Sequence variants of a minibinder against MamA

Our target was the magnetosome protein MamA from Paramagnetospirillum magneticum: MSSKPSDILDEVTLYAHYGLSVAKKLGMNMVDAFRAAFSVNDDIRQVYYRDKGISHAKAGRYSQAVMLLEQVYDADAFDVDVALHLGIAYVKTGAVDRGTELLERSLADAPDNVKVATVLGLTYVQVQKYDLAVPLLIKVAEANPINFNVRFRLGVALDNLGRFDEAIDSFKIALGLRPNEGKVHRAIAFSYEQMGRHEEALPHFKKANELDEGASV

We started from this 68-residue minibinder: MTKREKLLAALEILMKLIEEHPEGSPEYEALSAAFRAVFAVYKPIRYEADFNGPDGLDFFKAIEGTDD

A model of the two together, with the target as the first chain:
Amino acid sequence: MSSKPSDILDEVTLYAHYGLSVAKKLGMNMVDAFRAAFSVNDDIRQVYYRDKGISHAKAGRYSQAVMLLEQVYDADAFDVDVALHLGIAYVKTGAVDRGTELLERSLADAPDNVKVATVLGLTYVQVQKYDLAVPLLIKVAEANPINFNVRFRLGVALDNLGRFDEAIDSFKIALGLRPNEGKVHRAIAFSYEQMGRHEEALPHFKKANELDEGASV
Amino acid sequence: MTKREKLLAALEILMKLIEEHPEGSPEYEALSAAFRAVFAVYKPIRYEADFNGPDGLDFFKAIEGTDD
């Protein structure tokens, strides 16, 4: 359970006073007392940066998350949670290559981590690496079958690979989860059109248009 | 309007016009060919708004409810 920021500051203050009290009792000079207190402060700073950086990422403050999490990320003492949140923050701040590499390392370290596989799979769709996205998103869909975002983006990846029947199946599952998503109806319609199945595309185009008009009112 | 939005609007207009004509009619075939031509330009950019729009992908919502 993460400490609140005020609790962390109170702990830093307590350690500083404790360090000075110990130096006085042991006859340490002030330079040595500051070195001891600084070492305790560094450990507390590491915990604070980790917890605060993750909190920033979850709150959508991605630039702040990068600033803090870069200071605690250690490739030699790999922390999957730090890597996951820093990876997301890199992707959201435009450092997509760095984010992708970090997420790939995270999955290699924790191959069964569904959160890492989900984020990496969706990132692969965003960067148009559809052949890498599909196996991850299939695995994620098996672990969490009610995830609309996974089903929709799996369909997008399959469609871009020319696997139109599979794309339509995935999009239809997504519609089962959110029936009134005009963008999913359009995706199905376009997949049918690419197969030359105009009669099957038309009802989905009509539904997408109806949903857009209803949203505009 | 962006290029993506203009192309989508054109596709929607063409679909409505296609619907007004019997399958196999000269008008149906000509409008269908126009639709396919416009779609070829639209296809590479059709999902741009999904990641870059005001409602861009929220990774934390995407992993909500998953267990490690």

The site was a long, mostly helical stretch of MamA. The binder's first two helices lay against target Phe190, Leu202 and Phe205. Its third helix faced a charged region around target Arg153, Asp159 and Lys183, and its fourth met target Ile88, Val119 and Leu122. Every structure and outcome here was computed, and none was checked by experiment. Each variant was built on the current lead and compared with it.

1. So here's the deal with the p.Glu12Arg + p.Phe59Ser variant: it was predicted to bind worse. In the binder's first helix, Glu12 had touched target Asn209 and sat near the similarly charged Asp212. In its fourth, Phe59 had rested among target Ile88, Val91, Lys92, Val119 and Leu122. The variant could not be placed reliably, so we had no new contacts to read, and neither edit could be blamed alone.

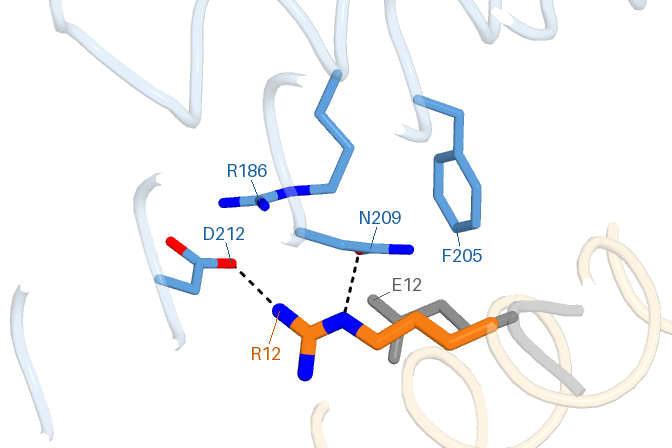
Binder p.Glu12Arg, with the old side chain gray, the new one orange, and target Arg186, Phe205, Asn209 and Asp212 blue. These views use one predicted model apiece and draw its polar contacts as dashes; some don't hold up in repeat predictions, and the text doesn't count them.

2. For p.Glu12Tyr + p.Phe35Leu, predicted binding was steady. Binder Tyr12 removed the negative charge near target Asp212 but only grazed Asn209. In the second helix, binder Phe35 had leaned on target Phe190, Glu193 and Phe205, whereas the smaller leucine just brushed Glu193. The binder shifted as well. Relief of repulsion may have offset lost packing, and neither edit was kept.

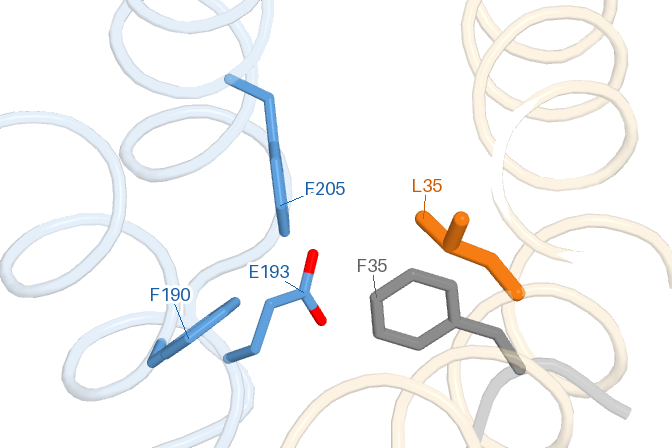
Binder p.Phe35Leu beside target Phe190, Glu193 and Phe205.

3. In the p.Phe60Glu variant, predicted recognition of the target was about equal to that of the current lead. Phe60, in the binder's fourth helix, had contacted target Ala57, Lys58, His85 and Ile88. Glutamate kept the first two, lost Ile88 and hydrogen-bonded to His85, so a polar contact apparently could stand in for some ring packing. We stayed with the starting design.

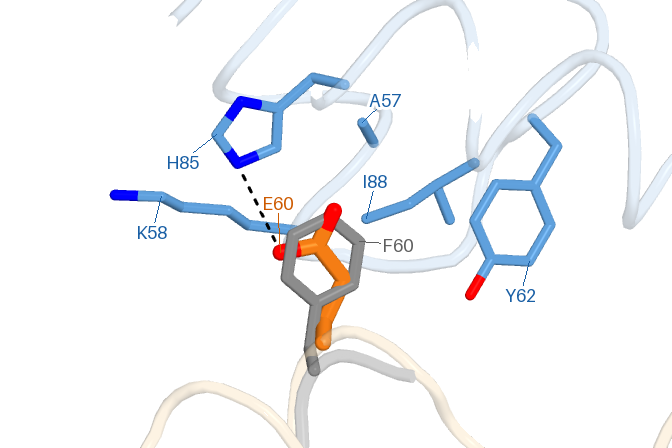
Binder p.Phe60Glu with target Ala57, Lys58, His85 and Ile88.

4. Here's the deal with p.Asp50Glu + p.Phe59His: it was modelled to bind about the same. Asp50, in the binder's third helix, had formed salt bridges with target Arg153 and Lys183; the longer glutamate paired with Arg186 instead as the binder moved. Binder His59 retained part of the old ring's packing and hydrogen-bonded to target Thr123. Both positions traded partners, and neither edit went forward.

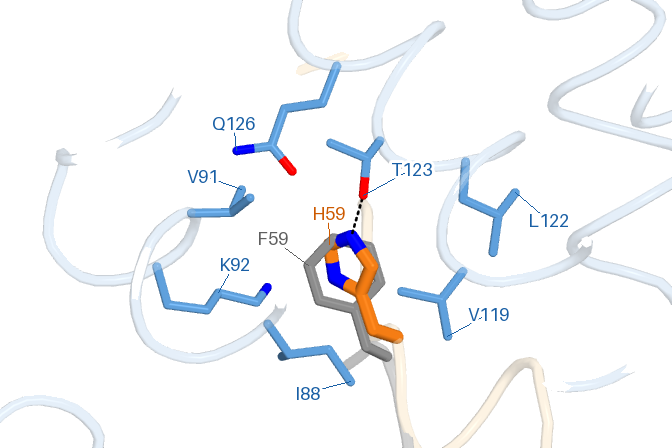
Binder p.Phe59His among target Ile88, Lys92, Val119 and Thr123.

5. For p.Glu12Lys + p.Glu64Asn, predicted binding was slightly higher. Binder Lys12 still touched target Asn209 and turned the repulsion with Asp212 into a salt bridge, though it now sat near the positive Arg186. Binder position 64, in the fourth helix, had no steady target contact before or after. The charge reversal was the likelier explanation, but it was not tested alone. Both edits entered the current lead.

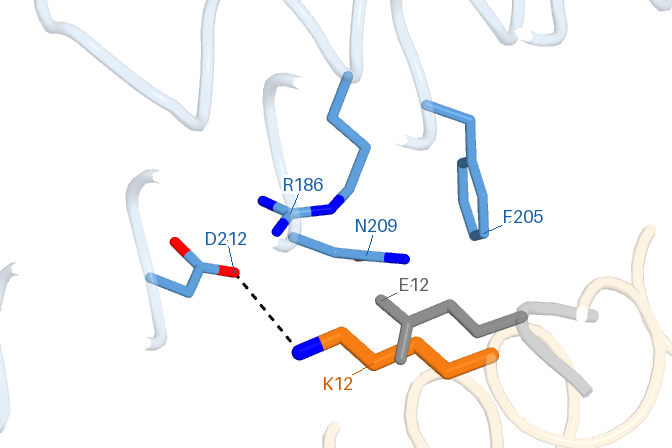
Binder p.Glu12Lys near target Arg186, Asn209 and Asp212.

6. In the p.Leu57Tyr variant, computed recognition was poorer than in the current lead. Leu57, in the loop before the binder's fourth helix, had touched target Leu122 and Asn149, with a backbone hydrogen bond to Lys92. Tyrosine kept that bond, added one to the backbone of target Leu122 and exchanged Asn149 for Arg153. These contacts did not clearly explain the decline. Leucine stayed.

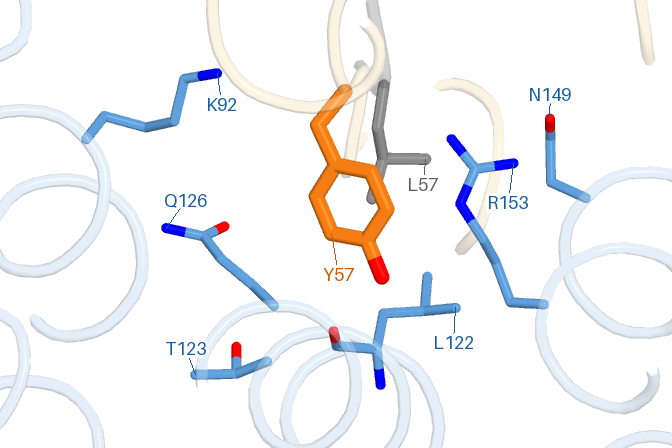
Binder p.Leu57Tyr with target Lys92, Leu122, Asn149 and Arg153.

7. The story with p.Phe60Tyr + p.Ile63Trp was that it was expected to bind about as well as the current lead. Binder Tyr60 preserved the ring's contacts and hydrogen-bonded to target His85. One turn along, binder Ile63 had met target Lys115 and Val119; tryptophan also reached Leu84, Ile88 and Thr118. There seemed to be room for bulk but little reward, and both edits were dropped.

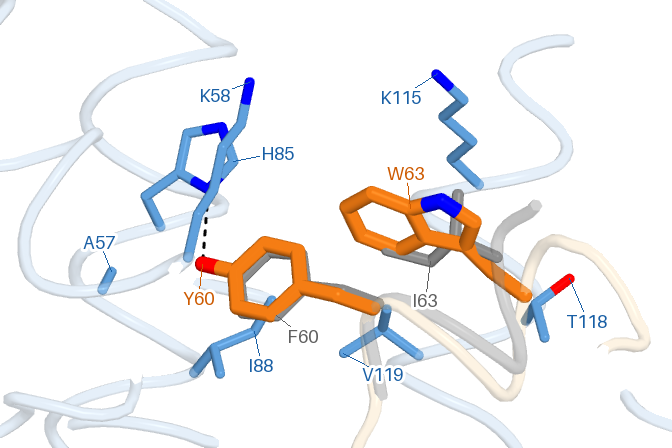
Binder p.Phe60Tyr + p.Ile63Trp against target His85, Ile88, Lys115, Thr118 and Val119.

8. For p.Met15Thr + p.Phe51Leu, predicted binding was far higher. In the first helix, binder Met15 had lain against target Leu202 and Phe205; threonine met Lys206, while binder Ile18 and Tyr28 picked up target Leu202. In the third helix, binder Phe51 had touched target Val125 and Gln126. Leucine kept Val125, leaned on Arg153 and switched a backbone hydrogen bond from target Lys92 to Arg153. Smaller side chains may have let the helices settle more snugly. The credit belonged to the pair, and both joined the current lead.

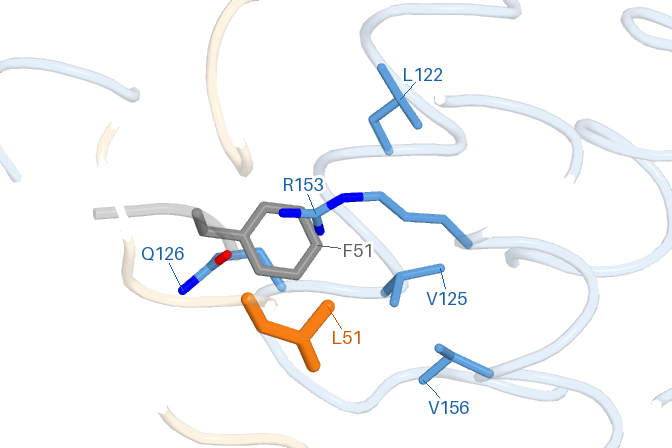
Binder p.Phe51Leu beside target Val125, Gln126, Arg153 and Val156.

9. In the p.Arg36Lys variant, modelled recognition roughly matched the current lead. Arg36, in the binder's second helix, had only skimmed target Glu193 and His198, and lysine rested against His198. Keeping the charge at a marginal position plausibly changed little, and arginine remained.

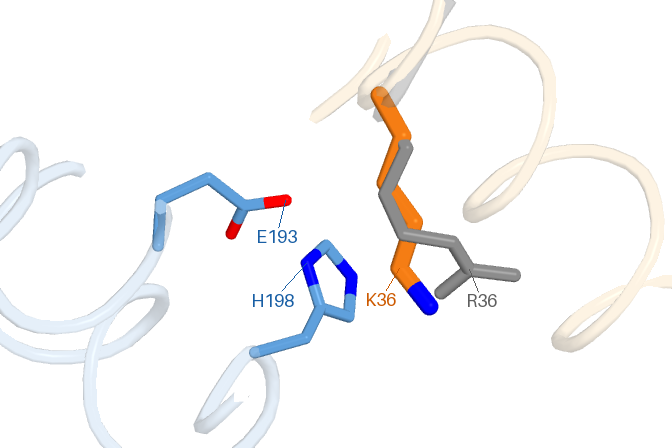
Binder p.Arg36Lys near target Glu193 and His198.

10. So here's the deal with p.Asn52Thr + p.Phe60Trp: it was predicted to bind about the same. Asn52, in the binder's third helix, had hydrogen-bonded to target Gln126, which threonine scarcely reached. Binder Trp60 stayed against target Lys58, His85 and Ile88 and hydrogen-bonded to the backbone of Ala57. The lost and gained bonds may have balanced. Neither edit was retained.

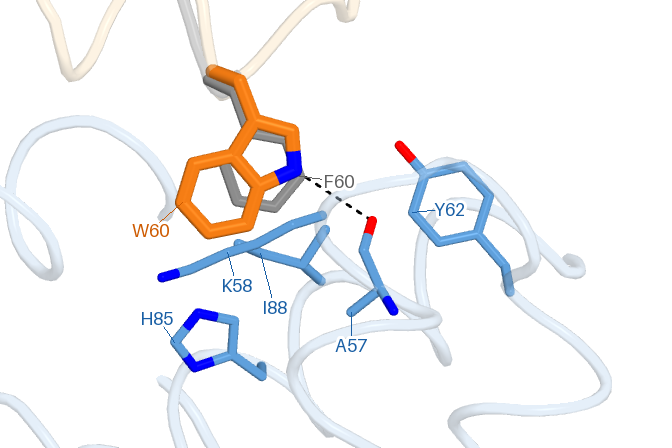
Binder p.Phe60Trp with target Ala57, Lys58, His85 and Ile88.

11. For p.Asp50Ile, computed binding was far lower. Binder Asp50 had been lying against target Phe152 and Lys183, and with isoleucine no trustworthy arrangement emerged. Since glutamate had been tolerated in an earlier pair, a reasonable inference was that this positively charged neighbourhood suited an acid much more than a branched hydrocarbon. We kept aspartate.

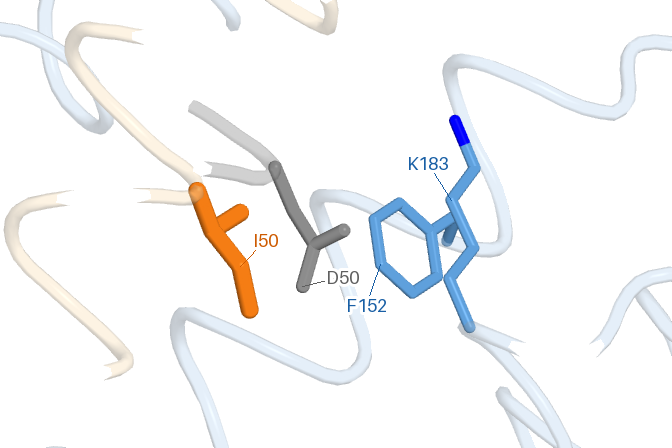
Binder p.Asp50Ile beside target Phe152 and Lys183.

12. In the p.Tyr42Val + p.Arg46Ser variant, predicted recognition was far poorer than in the current lead. Both binder positions, in the second and third helices respectively, still touched target Phe190. But binder Arg46 had made a salt bridge with target Asp159 and a hydrogen bond with Asn160, and the short serine bonded to Arg186 instead. Binder Lys12 also lost its bridge to target Asp212. The missing charge pairs probably mattered, though the missing ring could have too. Both edits were discarded.

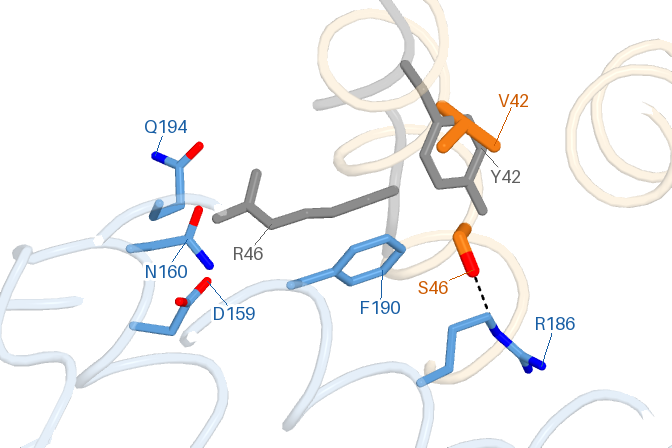
Binder p.Tyr42Val + p.Arg46Ser with target Asp159, Asn160, Arg186 and Phe190.

13. The story with p.Leu51Phe + p.Phe60Tyr was that it was modelled to bind worse. Binder Tyr60 again added a hydrogen bond to target His85. Binder Phe51 regained target Gln126 but gave up Arg153, and binder Asp50 lost target Phe152 and Lys183. Tyr60 had been tolerated in another pair, so suspicion fell on the bulkier residue at 51, without proof. The current lead stood.

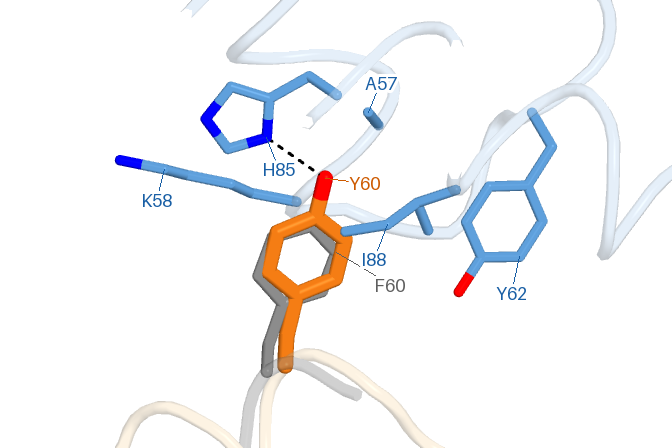
Binder p.Phe60Tyr among target Ala57, Lys58, His85 and Ile88.

14. For p.Glu19Phe, predicted binding was higher. In the current lead, Glu19 of the binder's first helix had simply rested against target Lys206. Phenylalanine kept that contact and also covered Leu202, while binder Tyr28 gained a hydrogen bond to target Glu199. A ring probably suited the nonpolar surface formed by a leucine and the hydrocarbon stem of a lysine. This edit was carried forward.

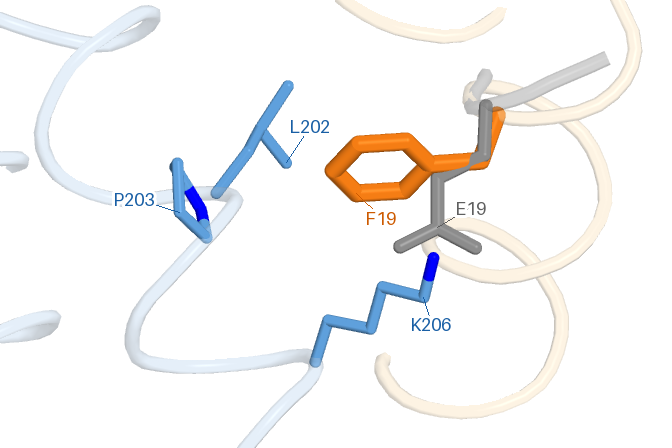
Binder p.Glu19Phe against target Leu202, Pro203 and Lys206.

15. In the p.Arg46Lys + p.Phe59Ser variant, expected recognition was about level with the current lead. Binder Lys46 preserved the salt bridge to target Asp159 and the contact with Phe190, but not the bond to Asn160. Binder Ser59 left the hydrophobic patch and hydrogen-bonded to target Asn149 as the binder repositioned. That rearrangement may have compensated for the lost ring. Neither edit was adopted.

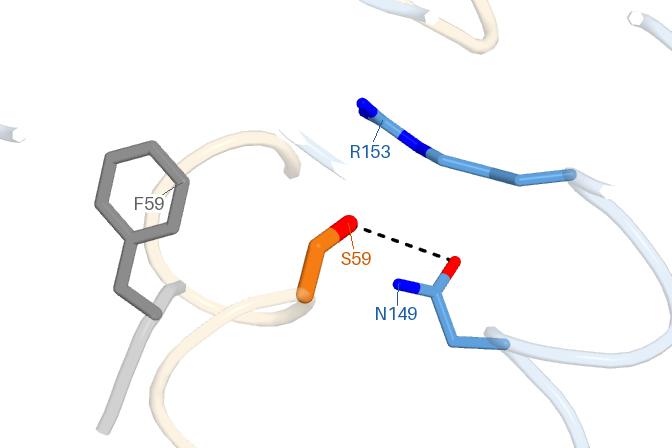
Binder p.Phe59Ser near target Asn149 and Arg153, with the old binder laid onto the new pose.

The best design overall was variant 14, carrying p.Glu12Lys + p.Met15Thr + p.Glu19Phe + p.Phe51Leu + p.Glu64Asn. It was predicted to bind far better than the start, with a confidently modelled interface.

Here was its sequence: MTKREKLLAALKILTKLIFEHPEGSPEYEALSAAFRAVFAVYKPIRYEADLNGPDGLDFFKAINGTDD

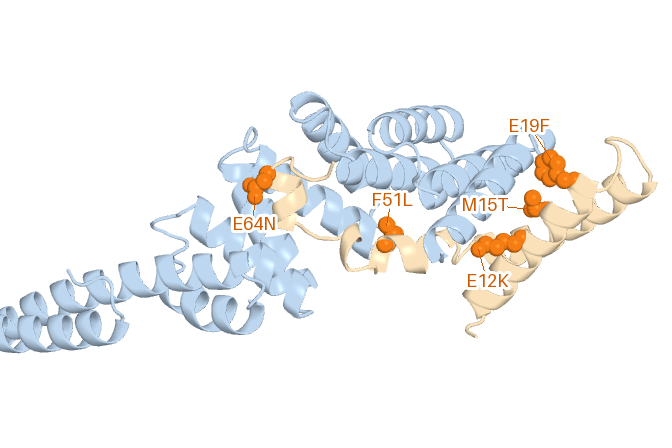
The whole final complex, with the target pale blue, the binder pale orange and side chains that differ from the start as orange spheres.

So what did MamA want from a binder? In the middle of the site, the predictions favored an acid at binder position 50 and a long, positive side chain at 46, facing target Asp159. They favored leucine at binder 51 together with threonine at 15. Along the binder's first helix, they preferred phenylalanine at 19, over target Leu202, and more tentatively lysine at 12, opposite target Asp212. Binder Phe35, Phe39, Tyr42 and Tyr47 supplied aromatic packing around target Phe190 and Phe205, although none was tested alone.

The fourth helix appeared more forgiving. Binder position 60 accepted glutamate or, in paired edits, other rings. Binder Phe59 covered the patch around target Ile88 and Val119, but the evidence that it was needed was mixed. In the binder, the predictions argued against isoleucine at 50, tyrosine at 57, shrinking 42 and 46 together, and probably phenylalanine at 51. Extra bulk or an extra hydrogen bond did not by itself guarantee stronger predicted binding.